Binder variants against a Pararhizobium plasmid stabilization protein

The site on this plasmid stabilization protein from Pararhizobium posed a problem of mixed chemistry. Its helices present nonpolar side chains, including a tryptophan, among aspartates and glutamines. A binder has to cover the greasy surface while leaving the nearby acids with either water or a polar partner.

Target sequence: MRVLSRTVAADQDLIDIWTYLAQENLTAADRLLDSFQNRFEQLLVYPESGQRRDDIAAGLRHLTLGNHLILYRYSDGTVTILRVLHGRRKIGSETIE

Starting binder, a 63-residue minibinder: SMSPEEKKAAAERAKRRMQALEDYFQELQELKDSGDLSKEQERVYQSIEKAFPVMRKLLEELA

The two are predicted to dock like this:
Amino acid sequence: MRVLSRTVAADQDLIDIWTYLAQENLTAADRLLDSFQNRFEQLLVYPESGQRRDDIAAGLRHLTLGNHLILYRYSDGTVTILRVLHGRRKIGSETIE
Amino acid sequence: SMSPEEKKAAAERAKRRMQALEDYFQELQELKDSGDLSKEQERVYQSIEKAFPVMRKLLEELA
Repeated sequence: MRVLSRTVAADQDLIDIWTYLAQENLTAADRLLDSFQNRFEQLLVYPESGQRRDDIAAGLRHLTLGNHLILYRYSDGTVTILRVLHGRRKIGSETIE
Repeated sequence: SMSPEEKKAAAERAKRRMQALEDYFQELQELKDSGDLSKEQERVYQSIEKAFPVMRKLLEELA
């Protein structure tokens, strides 16, 4: 059975995304957070479905959802959500430190 | 422009999110009080502080 985990940085990303969007559109903010959760749960079924980014860091993968990138790793039955970033941001090894 | 049912559903979601944030904030507060709060955890603590007034205003608008 696979386990879903989120880093402290991913928690911060999600809180910040909700807080910013909710000030403009509550319904959109709620729907976006629900969409992130649904995508995370899909990774429990297809944990290797994200694009490999070993060029950035060993074992790193990403998915897109709208204008956001979900950075994650899968190892030993655990999907770990590392970051949720706006899609225009540059990603280097320091992004997941 | 929300129906009463839509407002009620949105309020329930917001209340659940607020409760989850309060629980997380309490955990971080305990770490802060004991001097064990990491730099990354302090940033989350501050993000939650910023989220609380937004969440409260939201619940008032849905009432």

All structures here were computed, and every effect on binding is a prediction drawn from them, with nothing measured.

The starting binder used two helices. On helix 1, R13 and R17 paired with target acids, L21 lay against target I15, and Y24 hydrogen-bonded to target D11. Helix 2 ran from target V8 past W18 to L26. All swaps were made in the binder, each variant being built on and compared with the parent, the best design up to that point.

1. Y24R/S34A/S38T sharply reduced predicted binding. In the parent, Y24 had both packed against and hydrogen-bonded to target D11, while S34 and the loop residue S38 had no steady contact. Arginine can pair with an aspartate, but the variant could not be placed reliably on the target, so its contacts offered no explanation. The starting design remained the parent.

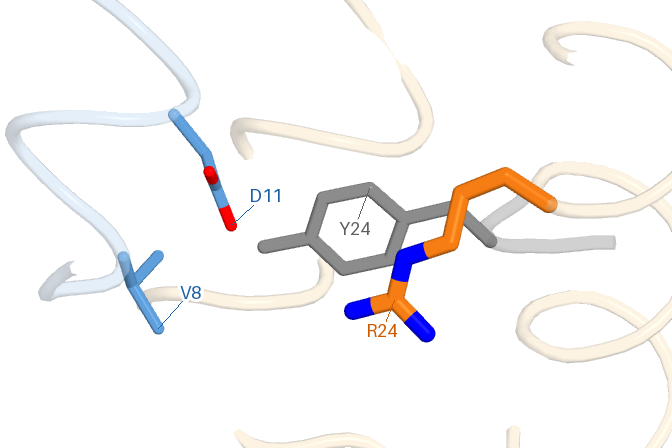
Y24R near target V8 and D11, with the old side chain gray, the new one orange and target residues blue. Only one of the repeated predictions is pictured each time, with dashes for its possible hydrogen bonds; the text goes by what most predictions agree on, which may be fewer bonds.

2. V54Q/L62M underperformed badly in silico. Both positions lay toward the end of helix 2, where V54 had rested on target W18 and Q23, and L62 on target L26. Trading compact, branched side chains for more flexible ones may have loosened that end, though no dependable model of the complex emerged to show it.

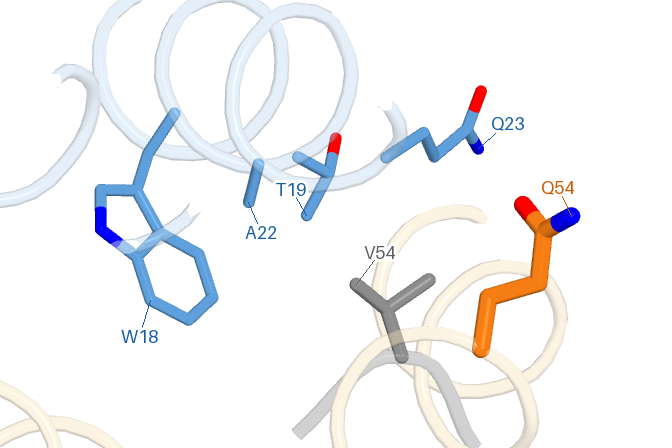
V54Q beside target W18, T19, A22 and Q23.

3. With L21F/V54S, predicted binding was greatly reduced. Phenylalanine put a rigid ring where L21 had fitted against target I15, and serine offered less nonpolar surface than valine to target W18. Either could have hurt, and the binding mode was too uncertain to separate them.

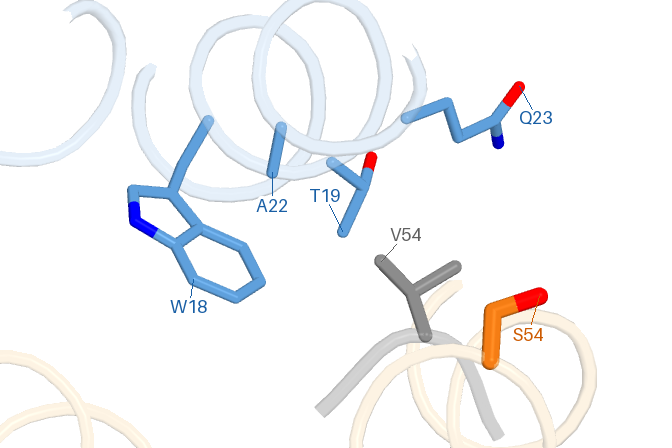
V54S with target W18, T19, A22 and Q23.

4. R17Y/Y24R/R56D fell far below the parent in silico. R17 had formed salt bridges with target D30 and D34 and packed against target L33. Tyrosine removed that charge, while the Y24 ring at target D11 was also replaced, and R56, which had no steady contact, became acidic. No trustworthy complex resulted, and the cause stayed open.

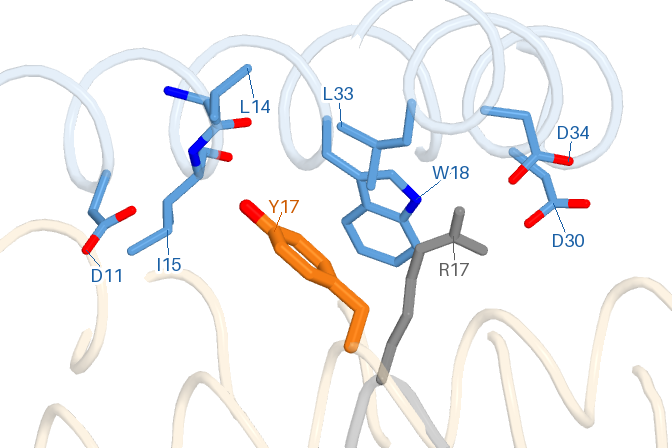
R17Y among target residues including W18, D30, L33 and D34.

5. A51V/L62M reduced predicted binding by a wide margin. A51 had only grazed target I15 and T19, and L62 had met target L26. The model did not settle on an arrangement. L62M had now appeared in two poor variants, which cast suspicion on it, but it was never tested alone.

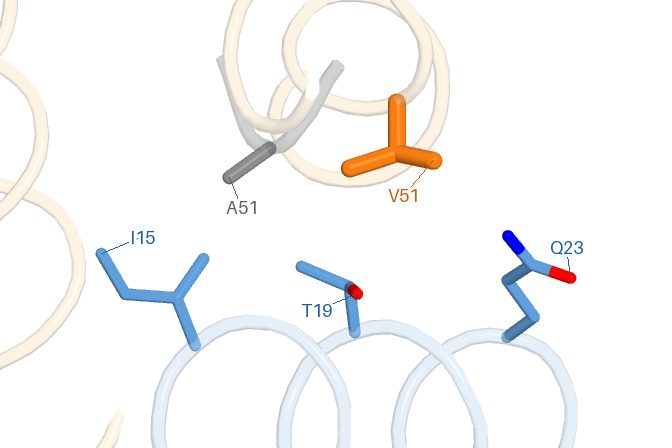
A51V near target I15, T19 and Q23.

6. For E40R/V44S, predicted binding dropped steeply. E40 and V44, early in helix 2, had both leaned on target V8, with V44 also reaching target Q12. A small hydroxyl side chain at 44 would plausibly cover that valine poorly, but the placement was unreliable and the arginine may have contributed.

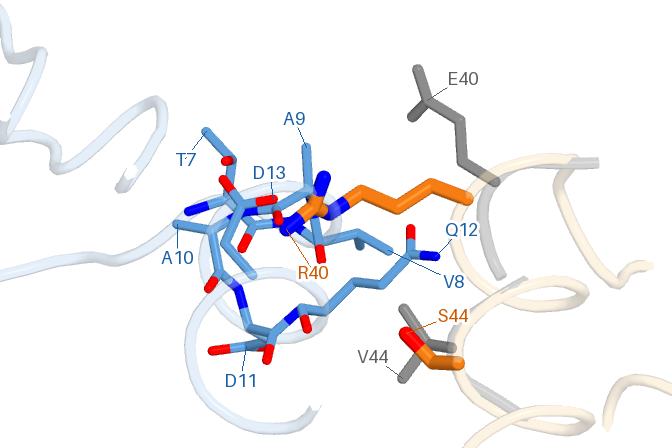
E40R/V44S laid onto the parent's pose, near target V8, D11 and Q12.

7. R13L/V44S/L58Y heavily underperformed the parent in silico. Leucine could not keep the salt bridge from R13 to target D30, serine again shortened the side chain facing target V8, and tyrosine added bulk where L58 had met target W18 and L26. With separate parts of the interface altered and no credible complex, no single swap could be blamed.

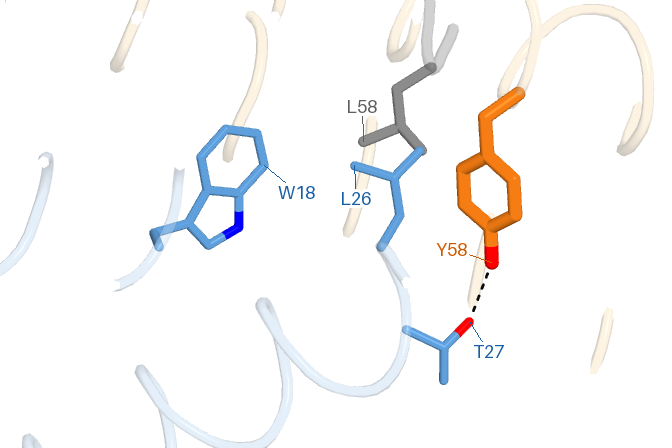
L58Y beside target W18, L26 and T27.

8. E40A/M55Q improved predicted binding. A40 still packed against target V8, and Q55 against target W18, as their predecessors had, while binder S47 gained contact with target I15. Removing a carboxylate from beside a nonpolar residue, on an acidic target, may have helped, and glutamine evidently could lie against the tryptophan much as methionine did. Neither swap was isolated, and both passed into the new parent.

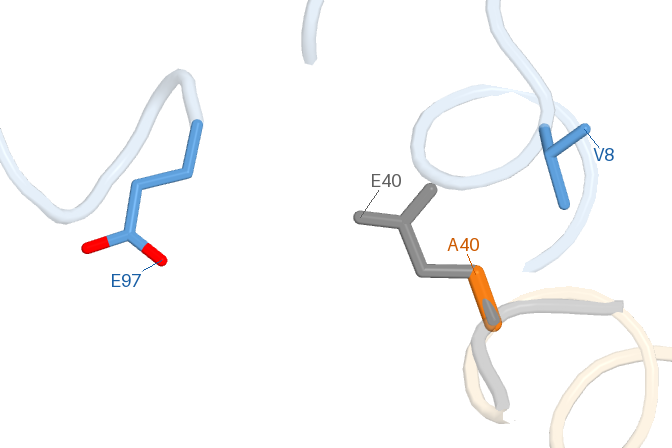
E40A with target V8 and E97.

9. R17Y/V44L left predicted binding much reduced. In this parent, R17 had held a salt bridge to target D30, and V44 had packed on target V8 and Q12. The variant gave up that charge pair and lengthened the side chain at 44 while keeping it nonpolar. Its position on the target was too doubtful to show which mattered.

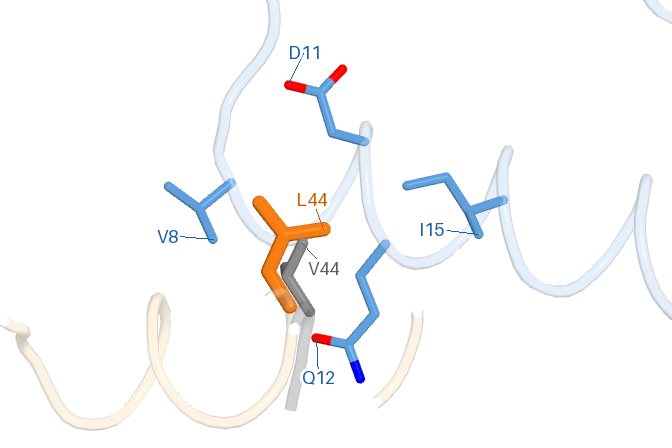
V44L near target V8, D11, Q12 and I15.

10. R43Q/V44M/L62F performed far worse than the parent in silico. R43 and V44 had both touched target Q12, whereas L62 no longer had a steady contact. The swaps removed a positive charge and put an unbranched side chain opposite target V8. No reliable binding mode was found, leaving the loss unexplained.

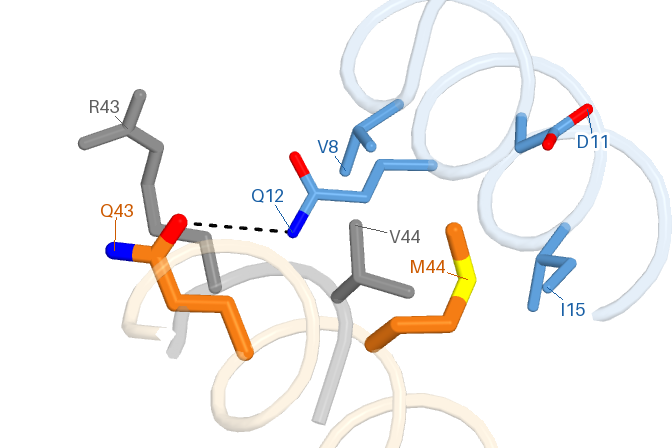
V44M and R43Q facing target V8, D11, Q12 and I15.

11. A large reduction in predicted binding followed L21I/Q41N/R43F. The original residues had packed against target I15, V8 and Q12, respectively. Isoleucine moves the branch toward the backbone and asparagine shortens the reach, so even these conservative swaps could have disturbed the fit, as could the new ring at 43. The model was too uncertain to tell.

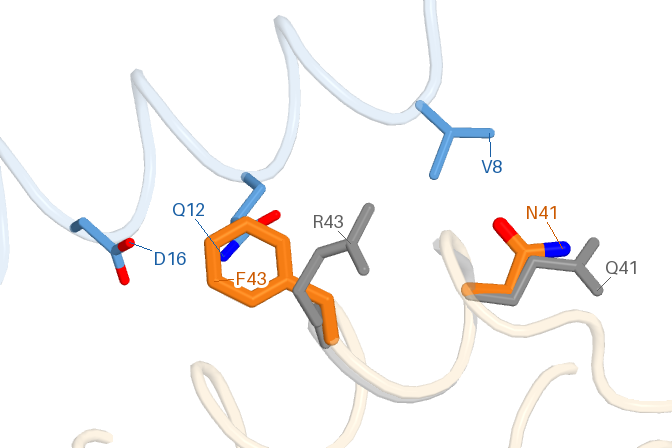
R43F and Q41N laid onto the parent's pose, with target V8, Q12 and D16.

12. R43N/A51V left predicted binding essentially unchanged. V51 packed against target W18, which alanine had only brushed, while N43 nearly lost touch with target Q12. Binder R13 gained packing on target D30, R31 and D34, but binder L21 and S47 lost target I15, and V44 lost target V8. Gains and losses appeared to cancel. Valine at 51 was thus tolerable in this setting, but the parent was kept.

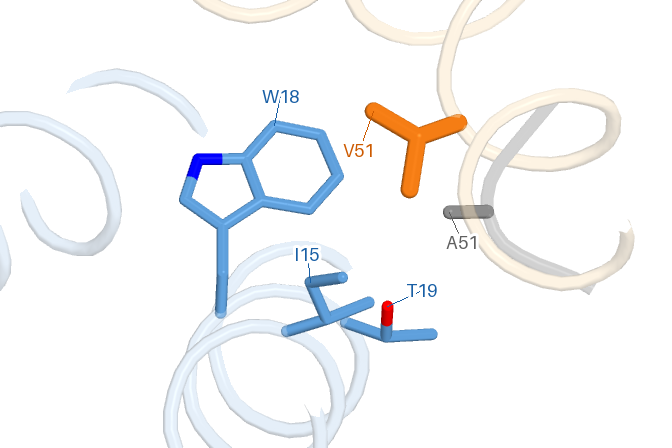
A51V with target I15, W18 and T19.

13. R43K/V54M/L58F markedly underperformed in silico. K43 kept the contact with target Q12. M54 added target T19 and A22 to the W18 and Q23 that valine had touched, and F58 extended from target L26 to T27 and D30. Binder R17 and K50 also picked up target L33 and T19, respectively. The contacts did not explain the loss, and showed that touching more of the target need not improve a design.

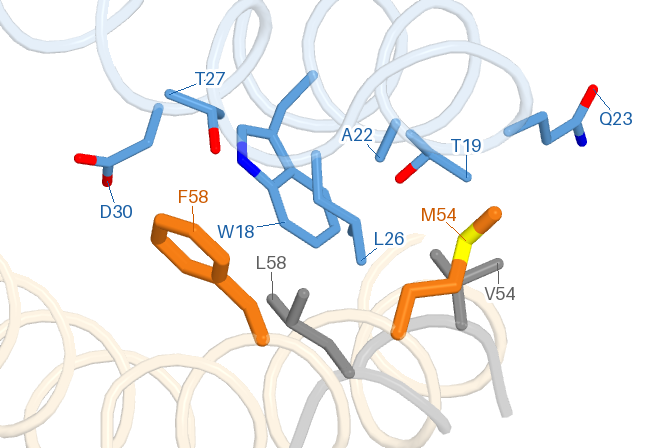
V54M and L58F along target W18, T19, A22, Q23, L26, T27 and D30.

14. Y24R/V44L/Q46G outperformed the parent in silico and replaced it. R24 formed a salt bridge with target D11 in place of the tyrosine's hydrogen bond and packing. L44 kept target V8 and Q12 and also reached D11, while position 46 stayed out of contact. Binder S47 gained a hydrogen bond to target Q12 but lost I15, V54 gained target T19, and R43 lost target Q12.

The longer leucine may have supplied packing that the tyrosine gave up, leaving arginine to answer the charge. This would fit the poor results of Y24R and V44L when they appeared apart, although those variants carried other swaps too.

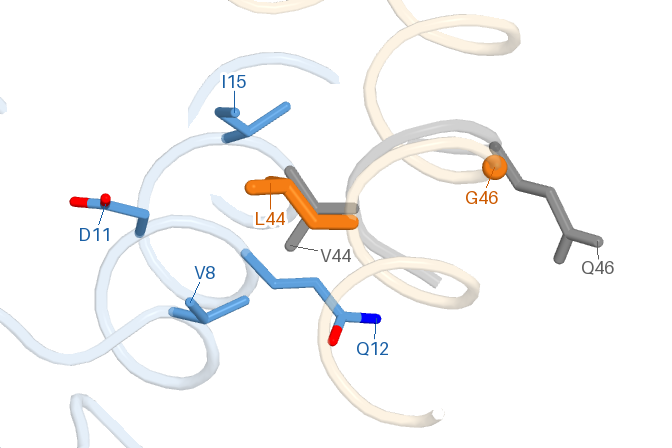
V44L and Q46G, shown with target V8, D11, Q12 and I15.

15. Predicted binding was strongly reduced by E12A/K15R/R17Y. Binder E12 and K15, on helix 1, had no steady target contact. R17 had been packing against target W18 as well as pairing with target D30, so it was the only interface residue changed. That made the tyrosine a suspect, though no well-defined complex was available to check.

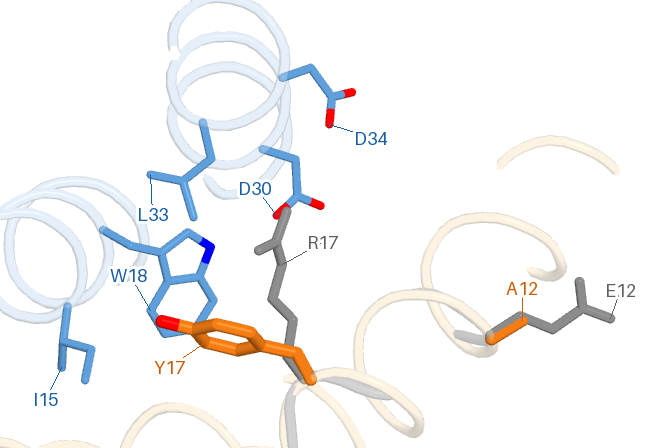
R17Y and E12A laid onto the parent's pose, near target W18, D30, L33 and D34.

16. A14V/R17Y also fell well short of the parent in silico. Binder A14 had made no steady contact, and valine added bulk one helical turn from the new ring at 17. Loss of the salt bridge from R17 to target D30 may have been costly in this background, but the binder's placement was again unresolved.

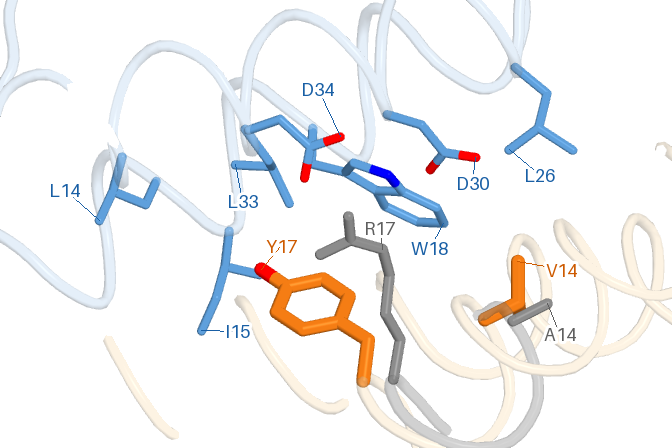
R17Y and A14V with target residues including W18, L26, D30 and L33.

17. E12A/R17Y reduced predicted binding severely. This repeated variant 15 without K15R, so that swap was not needed for the loss. Removing the noncontacting acid at binder position 12 did not make this parent accept tyrosine in place of the arginine facing target W18 and D30. No convincing pose was obtained.

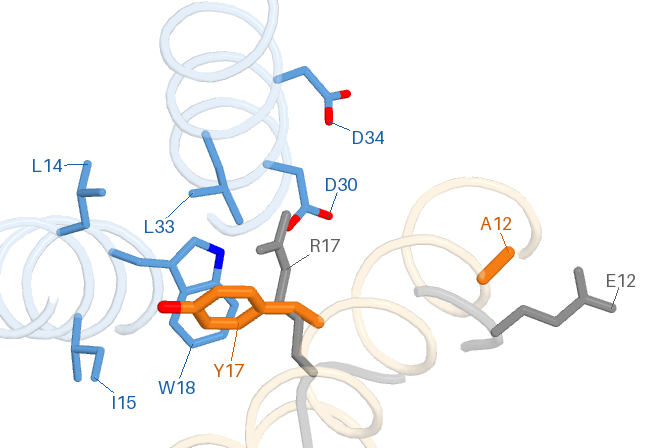
R17Y and E12A, drawn with target I15, W18, D30, L33 and D34.

18. With E5K/A14V, predicted binding was improved. V14 reached target L26, which alanine had not, while binder L58 lost that same leucine and V54 lost target W18. Cover of target L26 had in effect passed from helix 2 to helix 1. K5 made no steady contact, though turning an acid into a base may have suited the negatively charged target at longer range. The credit could not be divided, and the pair was carried forward.

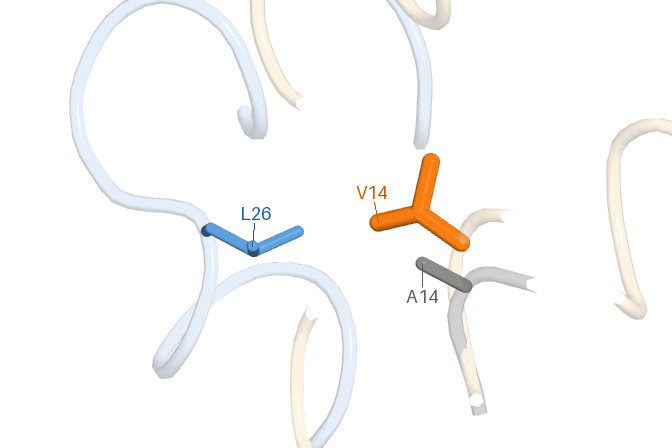
A14V next to target L26.

19. R17Y/D36K/Y45K outperformed the parent in silico and was kept. Y17 gave up the salt bridge to target D30 but packed against both target W18 and L33, a nonpolar surface suited to a ring. Binder R13 gained packing on target D30 and a salt bridge to D34, and L58 regained target L26. Neither K36, in the loop, nor K45, on helix 2, contacted the target steadily.

Every earlier variant with R17Y had done poorly, including one with A14V. The added lysines, here and at position 5, may have offset the lost charge while R13 served the acids. That remained an inference, since the tyrosine was never tested alone.

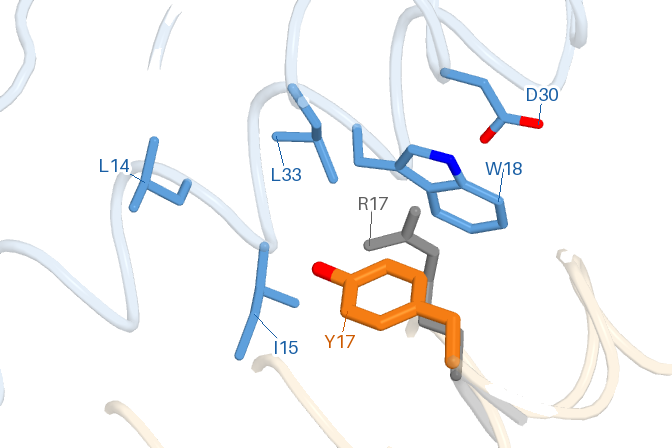
R17Y among target L14, I15, W18, D30 and L33.

Variant 19 was the best design overall. It far outperformed the starting binder in silico, had a confidently modelled interface, and carried E5K/A14V/R17Y/Y24R/D36K/E40A/V44L/Y45K/Q46G/M55Q.

Final binder: SMSPKEKKAAAERVKRYMQALEDRFQELQELKDSGKLSKAQERLKGSIEKAFPVQRKLLEELA

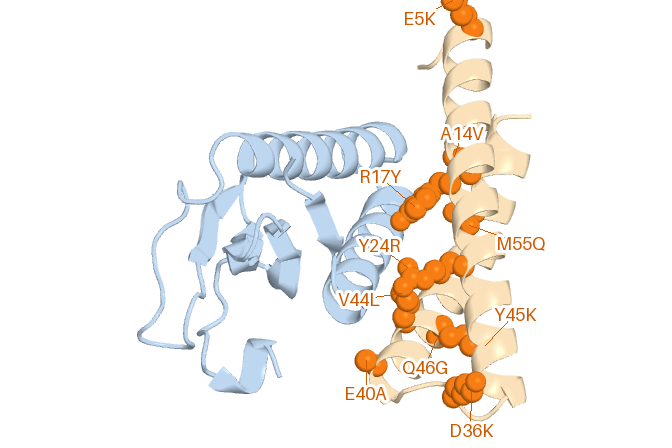
The final complex, with the target pale blue, the binder pale orange and side chains that differ from the start as orange spheres.

The predictions favored a nonpolar core with positive charge at both ends. Binder R24 paired with target D11 at one end, and R13 with target D30 and D34 at the other. Between them, aliphatic L21 and I48 covered target I15, while Y17, Q55 and L58 surrounded target W18, with the ring also reaching L33. Binder V14 and L58 shared target L26, and compact V54 met target T19 and Q23. Target V8 took binder A40, Q41 and L44, and the small hydroxyl of S47 hydrogen-bonded to target Q12 and D16.

The predictions argued against serine or methionine at binder position 44, replacing V54 or L21, and aromatic rings at 58, although all of these were tested only alongside other swaps. Variants that gained ground all shifted the binder's charge in the positive direction, but so did several that lost it. Arginine at 24 was favored only together with L44, and tyrosine at 17 only with the added lysines, so neither should be transferred without its context.